# Side-chain replacements in a nanobody against an Actinomycetes glyoxalase

The target is a glyoxalase from Actinomycetes: MADMTENAITGVWPCLRYRDAPAALDFLTGVLGFIQAARYGEGDRIDHAEIRWPAGGGVMLGSEKPGDDMVPVAVGTVYLVVPGEPEITALYERVQAAGARIVRPLERPDYGGAEFALADPEGVVWSVGIYAGE

The starting nanobody, numbered sequentially along its chain: EVQLAESGGGLVEPGGSLRLSCAASGRFSLIVGMGWGRQAPGKQRELVATILDETFEYYVDSVKGRFTISRDNAKNTVYLQMNSLKPEDTAVYYCNAMDLLRGGTADFSWGQGTQVTVSS

Predicted complex (target, then binder):
């Protein structure tokens, strides 16, 4: 059972569909660092999966269904927070070592912080930064 | 704001070819992807093709093998080579672009469209 405390519930979940959802799940957990919390389906079909980000929040995903209008494109982004410089540098190196497509190299803007962005195997853009929001 | 300018539309016979192009200009941070959609009379706009780079291209099933998308990143220009055109390809073709802003958000833009008519 997910953490159900009133102060810890996740109120917003990006929802994604993938042509090859098992491969996407492997990349998101094995390369990007999500933690799988749930997976329902059989074999190559994922009816529903939940993955958690270590700093909080999560993503739901599943296989595209027959008749879906598949849009595997860079149509949107997800922003992931990591705690600080050691973590973003280590993640960037891991992402590069895995051969993932870097769309924005790790940069440190004048106003502070650090960020990079990558595209997953089906073209979804993931931004990563140390800015945690206000 | 990204401004998108399409060109290359026109009238062509079935089996013919056209090459569309679209240049992005104006203010943008990083154009991470570009593509094409189309809208036939009385129908909703549908996505046709999308490109991030030479290693990632997407096509709707009805145009696979006939259309080829390509991109010149230095010019922020996307192209659609359309071969073996059919009457059902008749539509206004719209360019799109995704501008990845700093801080992780993105702007999505569409052009004004260019008419493609496939008729005898």
């Amino acid at each position: 059972m997910a953490d159900m405390t009133e102060n810890a519930i996740t109120g917003v979940w990006p929802c994604l569909r993938y042509r090859d959802a098992p491969a996407a799940l492997d990349f998101l957990t094995g390369v990007l660092g999500f933690i799988q919390a749930a997976r329902y389906g059989e074999g190559d079909r994922i009816d529903h999966a939940e993955i958690r980000w270590p700093a909080g929040g999560g993503v739901m995903l599943g296989s595209e269904k027959p008749g879906d209008d598949m849009v595997p494109v860079a149509v949107g982004t997800v922003y992931l927070v990591v705690p600080g410089e050691p973590e973003i540098t280590a993640l960037y190196e891991r992402v590069q070592a895995a051969g993932a497509r870097i769309v924005r190299p790790l940069e440190r803007p004048d106003y502070g912080g650090a960020e990079f962005a990558l595209a997953d195997p089906e073209g979804v853009v993931w931004s990563v930064g140390i800015y945690a929001g206000e | 704001e990204v401004q998108l300018a399409e060109s290359g539309g026109g009238l062509v016979e079935p089996g013919g070819s056209l090459r569309l192009s679209c240049a992005a200009s104006g203010r943008f941070s990083l154009i991470v992807g570009m593509g094409w959609g189309r809208q036939a009379p009385g129908k909703q706009r549908e996505l046709v093709a999308t490109i991030l780079d030479e290693t990632f291209e997407y096509y709707v099933d009805s145009v696979k093998g006939r259309f080829t998308i390509s991109r010149d990143n230095a010019k922020n220009t996307v192209y659609l080579q359309m071969n073996s055109l059919k009457p059902e390809d008749t539509a206004v073709y719209y360019c799109n672009a995704m501008d990845l802003l700093r801080g992780g958000t993105a702007d999505f833009s569409w052009g004004q469209g260019t008419q493609v008519t496939v008729s005898s």

All structures and binding outcomes here are computed predictions, not measurements.

## Leu52Phe and Met98Phe

Following Leu52Phe in CDR2 and Met98Phe in CDR3, the complex shows impaired predicted binding. Both replacements swap a flexible hydrophobic side chain for a bulkier ring. Neither this candidate nor the start docks convincingly, so contacts cannot explain the result. The start remains the best design so far.

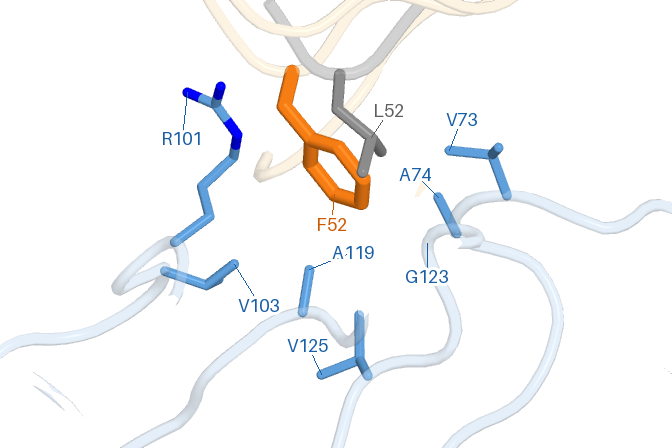
Leu52Phe with target Arg101, Val103 and Ala119; close-ups show the old side chain in gray, the new in orange and target residues in blue. Here and below, any dashes link polar atoms that lie close in one sampled model; the description keeps to bonds found in a majority of the models.

## Arg102Tyr and Gly104Ser

Under Arg102Tyr and Gly104Ser, the interface is expected to weaken. CDR3 gives up a positive charge and a flexible glycine, but there is again no reliable binding mode to interpret. Both replacements are dropped.

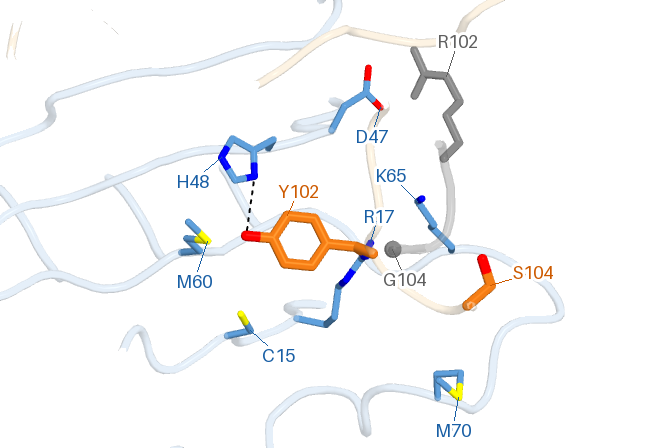
Arg102Tyr and Gly104Ser with target Arg17, Asp47 and His48, the old binder laid onto the new pose.

## Phe56Leu and Tyr58Leu

With Phe56Leu and Tyr58Leu, the binder is predicted to be tighter than the start. A credible complex now appears, with these CDR2 residues on the target: Leu56 rests against its Arg101, and Leu58 against its Val73. Leucine suits both valine and the hydrocarbon stem of arginine, and may fit more easily than the rings do. The credit is shared, and both replacements are kept.

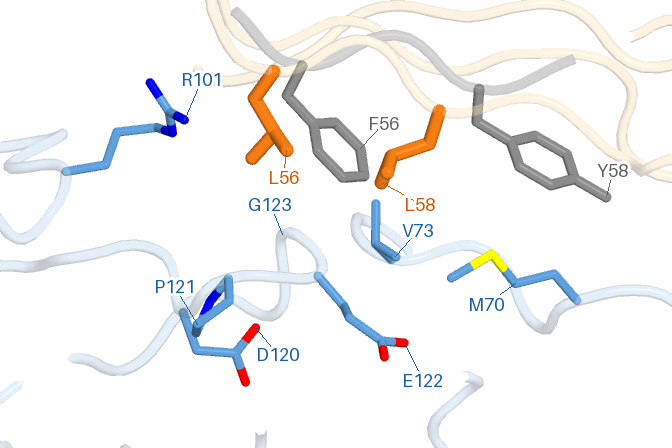
Phe56Leu and Tyr58Leu with target Val73, Arg101 and Glu122.

## Gly104Leu and Ala106Gln

Following Gly104Leu and Ala106Gln, predicted binding falls sharply. Before the change, binder Gly104 makes a backbone hydrogen bond to target Thr77, which binder Ala106 only grazes. Afterward, the nanobody has no dependable placement. Larger side chains may crowd this stretch of CDR3, though either could be responsible. Neither is kept.

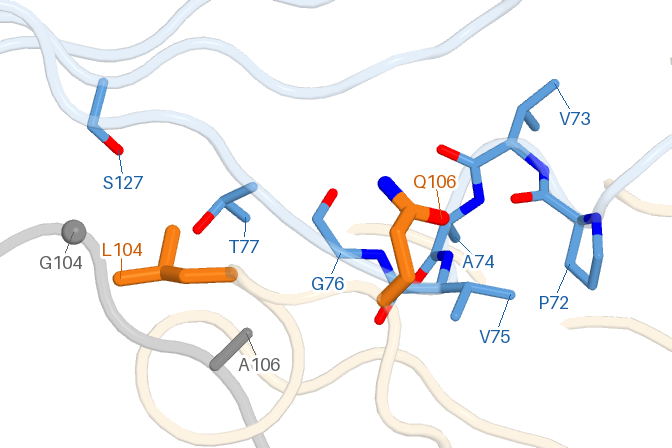
Gly104Leu and Ala106Gln with target Val75, Gly76 and Thr77, the variant laid onto the earlier pose.

## Leu100Ser and Gly103Met

Under Leu100Ser and Gly103Met, the modelled interface becomes much weaker. In the best design so far, binder Leu100 lies against target Val125 and makes a backbone hydrogen bond to target Arg104, while binder Gly103 makes one to target Glu115. The candidate has no well-defined complex. Losing leucine's hydrophobic surface is a plausible cause, but methionine may contribute. Both are discarded.

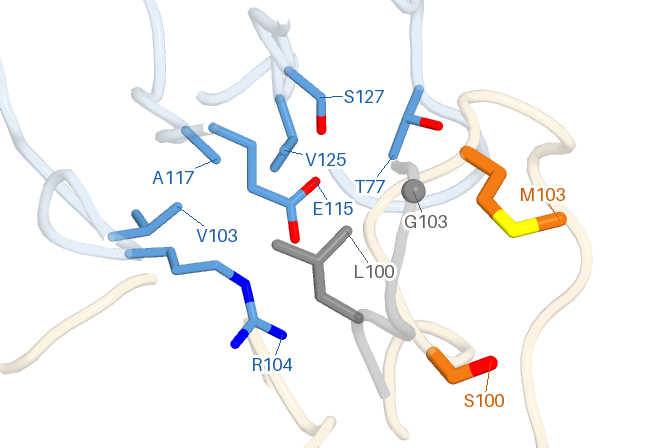
Leu100Ser and Gly103Met with target Arg104, Glu115 and Val125, the variant laid onto the earlier pose.

## Ser29Tyr and Phe108Trp

With Ser29Tyr and Phe108Trp, predicted affinity is about level with the best design so far. In CDR1, tyrosine only brushes target Arg104, as serine does. In CDR3, tryptophan meets target Ala74, where phenylalanine covers target Val75 and Gly76. Binder Leu100 and Leu101 gain contacts with target Arg104, but the bigger rings bring no clear net benefit and are not kept.

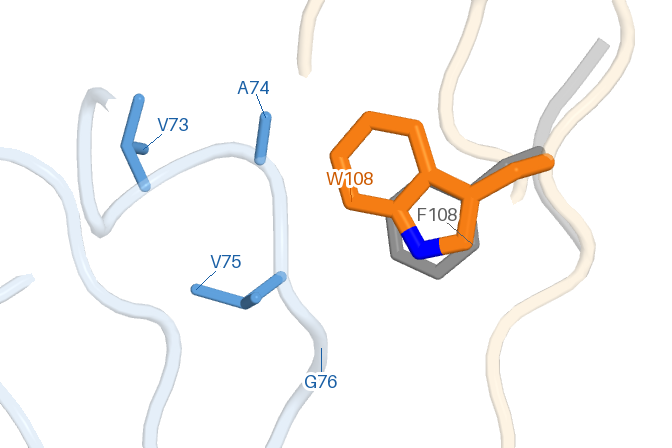
Phe108Trp with target Ala74, Val75 and Gly76.

## Gly103Asp and Phe108Leu

Following Gly103Asp and Phe108Leu, the complex shows greatly impaired predicted binding and an uncertain arrangement. Binder Gly103 hydrogen-bonds to target Glu115 through its backbone, so aspartate here could bring two negative charges together. Leucine also removes the ring that covers target Val75 and Gly76. These effects cannot be separated, and both replacements are dropped.

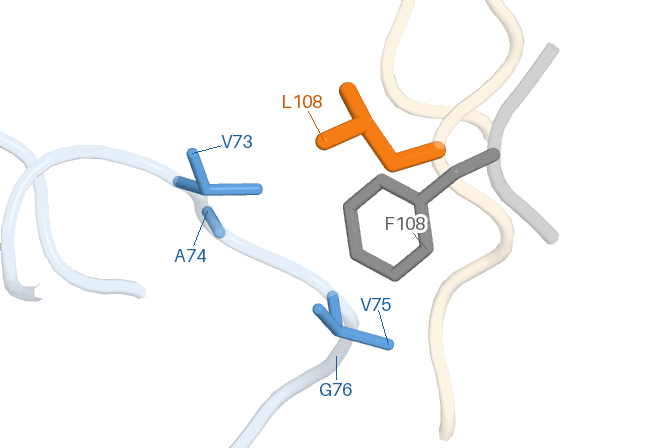
Phe108Leu with target Val73, Ala74, Val75 and Gly76.

## Gly33His

Under Gly33His, the interface is predicted to become much stronger. This CDR1 glycine has no lasting target contact, whereas histidine sits against target Gly123 and hydrogen-bonds to its backbone. Glycine leaves its backbone accessible, so a flat ring with a polar nitrogen plausibly provides both fit and bonding.

Elsewhere, binder Leu47 gains contact with target Val71, binder Leu52 with target Val103, and binder Ser62 with target Asp69. The single replacement seems to seat the whole nanobody better, and it is carried forward.

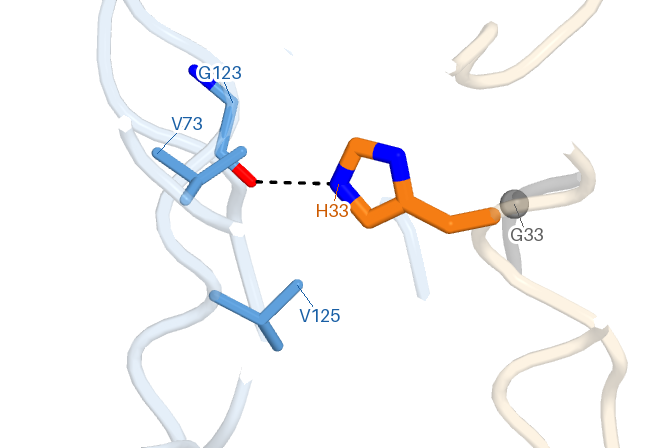
Gly33His with target Val73, Gly123 and Val125.

## Leu58Arg

With Leu58Arg, the binder is expected to be on par with the best design so far. Leucine at this stage touches target Val71. Arginine instead lies along target Arg19 and Pro72, forming a salt bridge and a hydrogen bond with target Glu122.

However, it brings positive charge close to target Arg19, whose salt bridge with binder Asp61 disappears, and binder Ser62 loses its hydrogen bonding to target Asp69. Gains and losses appear to cancel, so Leu58 stays.

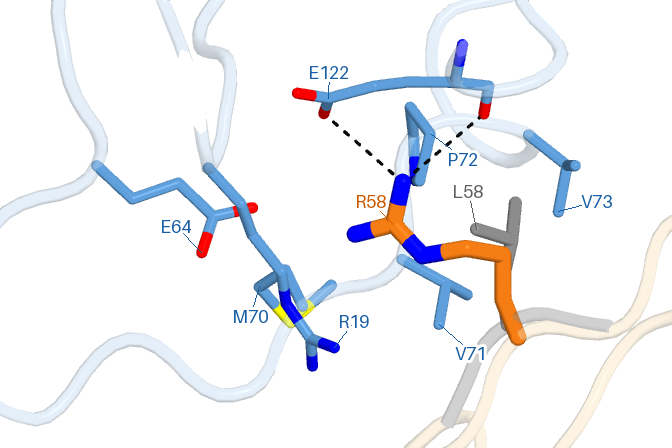
Leu58Arg with target Arg19, Val71, Pro72 and Glu122.

## Leu30Trp

Following Leu30Trp in CDR1, modelled binding is impaired. Leucine leans on target Arg104. Tryptophan spreads across target Val103, Arg104 and Pro105 and hydrogen-bonds to the Val103 backbone, while binder Ser62 loses its bonding to target Asp69. The richer local contacts do not explain the decline, though the large ring might shift the nanobody. Leu30 stays.

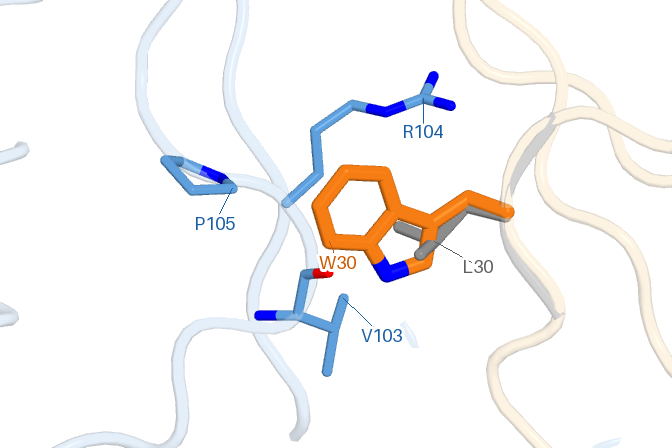
Leu30Trp with target Val103, Arg104 and Pro105.

## Leu100Gln

Under Leu100Gln, the predicted interface weakens. Glutamine preserves the backbone hydrogen bond to target Arg104 and adds hydrogen bonds to target Arg104 and Ser127. It gives up leucine's close fit against target Arg104 and Val125, and the link from binder Ser62 to target Asp69 also goes.

Polar bonds apparently do not repay the lost hydrophobic contact, a reading that also fits the earlier candidate containing Leu100Ser. Leu100 is retained.

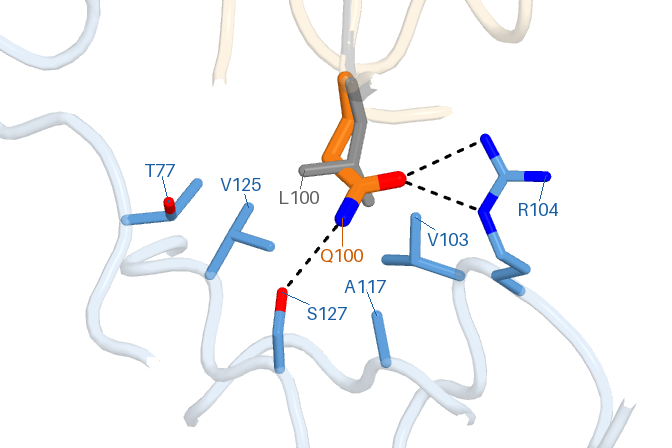
Leu100Gln with target Arg104, Val125 and Ser127.

## His33Asn and Thr55Leu

With His33Asn and Thr55Leu, the binder is predicted to be far looser than the best design so far, with no trustworthy docking position. Asparagine can hydrogen-bond but lacks the ring that binder His33 sets against target Gly123. In CDR2, leucine lacks the hydroxyl of binder Thr55, a residue that hydrogen-bonds to target Arg101. Either loss could matter, and neither replacement is kept.

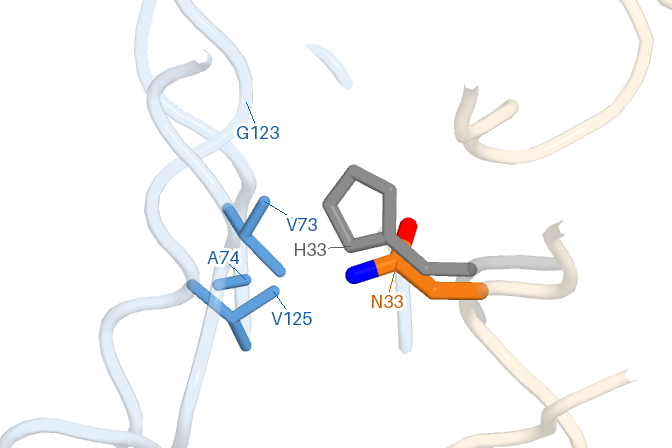
His33Asn with target Val73, Gly123 and Val125.

## Gly103His and Phe108Tyr

Following Gly103His and Phe108Tyr, the complex shows improved predicted binding. Binder His103 keeps the backbone hydrogen bond to target Glu115 and adds contact with target Tyr79 and Tyr131, a natural setting for a polar aromatic ring. Binder Tyr108 only skims target Val73 and Gly76, giving up phenylalanine's closer contact with target Val75 and Gly76.

The contacts point toward histidine, but no candidate isolates it. Binder Val60 loses target Met70 and binder Ser62 loses target Asp69, so those contacts seem dispensable. Both replacements are carried forward.

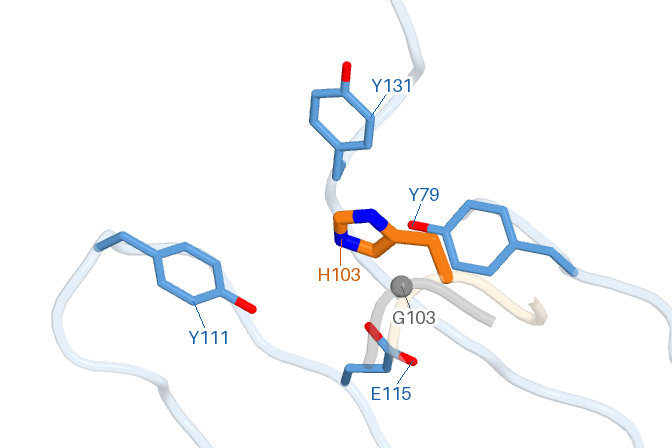
Gly103His with target Tyr79, Glu115 and Tyr131.

## Leu52Pro and Gly104Ser

Under Leu52Pro and Gly104Ser, the interface is expected to become far weaker, and the binding mode is no longer clear. Binder Leu52 nestles among target Arg101, Val103 and Ala119, where proline would have less reach and could distort CDR2. Serine may disturb the backbone bond from binder Gly104 to target Thr77. Every candidate altering either position fares worse, but always with another replacement present. Both are dropped.

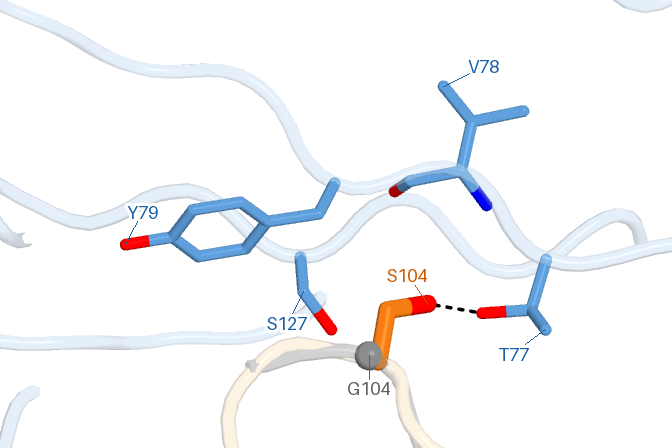
Gly104Ser with target Thr77, Val78, Tyr79 and Ser127.

## His33Leu and His103Leu

With His33Leu and His103Leu, predicted affinity falls far below the best design so far, and no convincing complex remains. Binder His33 contacts target Val73 and Gly123, bonding to the latter's backbone, while binder His103 meets target Tyr79 and Tyr131. Leucine offers neither a flat ring nor side-chain hydrogen bonding. Bulk alone seems insufficient at one or both sites, so the histidines stay.

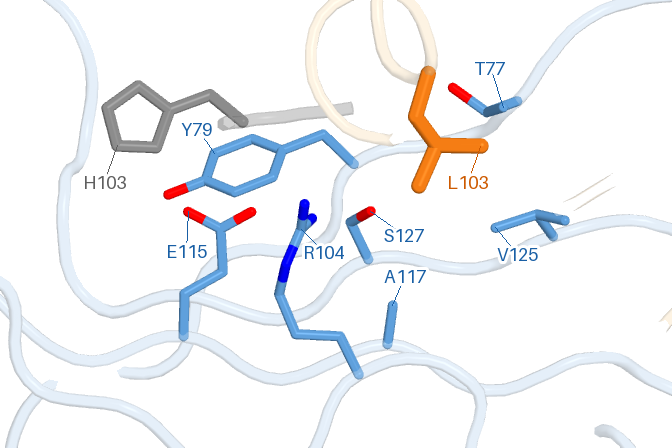
His103Leu with target Tyr79, Arg104 and Glu115, the variant laid onto the earlier pose.

## The best design overall

The final design carries Gly33His, Phe56Leu, Tyr58Leu, Gly103His and Phe108Tyr. It is predicted to bind far better than the start, with moderate confidence in the modelled interface.

Its sequence is: EVQLAESGGGLVEPGGSLRLSCAASGRFSLIVHMGWGRQAPGKQRELVATILDETLELYVDSVKGRFTISRDNAKNTVYLQMNSLKPEDTAVYYCNAMDLLRHGTADYSWGQGTQVTVSS

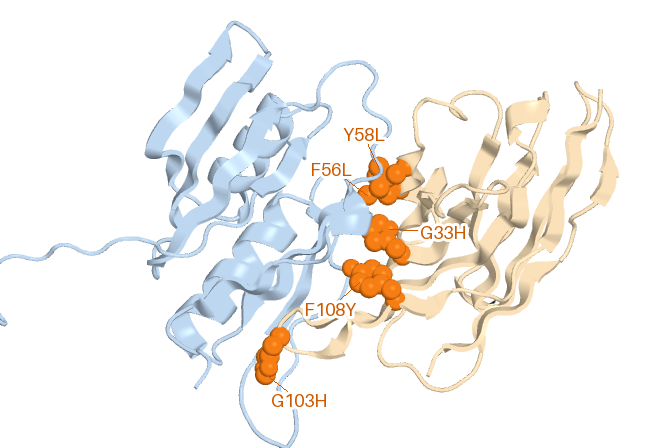
The whole final complex, with the target pale blue, the binder pale orange and side chains that differ from the start as orange spheres.

## What this target wants from a binder

The predictions favor a hydrophobic center with well-placed polar rings. The clearest evidence supports histidine at binder position 33, against target Gly123, and leucine at 100, against target Arg104 and Val125. Binder Leu52 and Met98 extend that center over target Val103, Ala119 and Val125.

In CDR2, they favor the leucine pair at 56 and 58 over the original aromatics, although arginine does about as well at 58. Binder Asp53 and Thr55 give target Arg101 a salt bridge and a hydrogen bond. In CDR3, paired replacements suggest histidine at 103 beside target Tyr79 and Tyr131, an aromatic at 108, and glycine at 104 next to target Thr77. Binder Arg102 adds a salt bridge with target Glu107.

The predictions disfavor tryptophan at binder position 30 and polar residues at 100. Less certainly, they also disfavor removing the histidines, changing Leu52 or Gly104, and putting an acid at 103 near target Glu115. Extra contacts alone do not guarantee better predicted binding, especially when they cost an existing hydrophobic fit.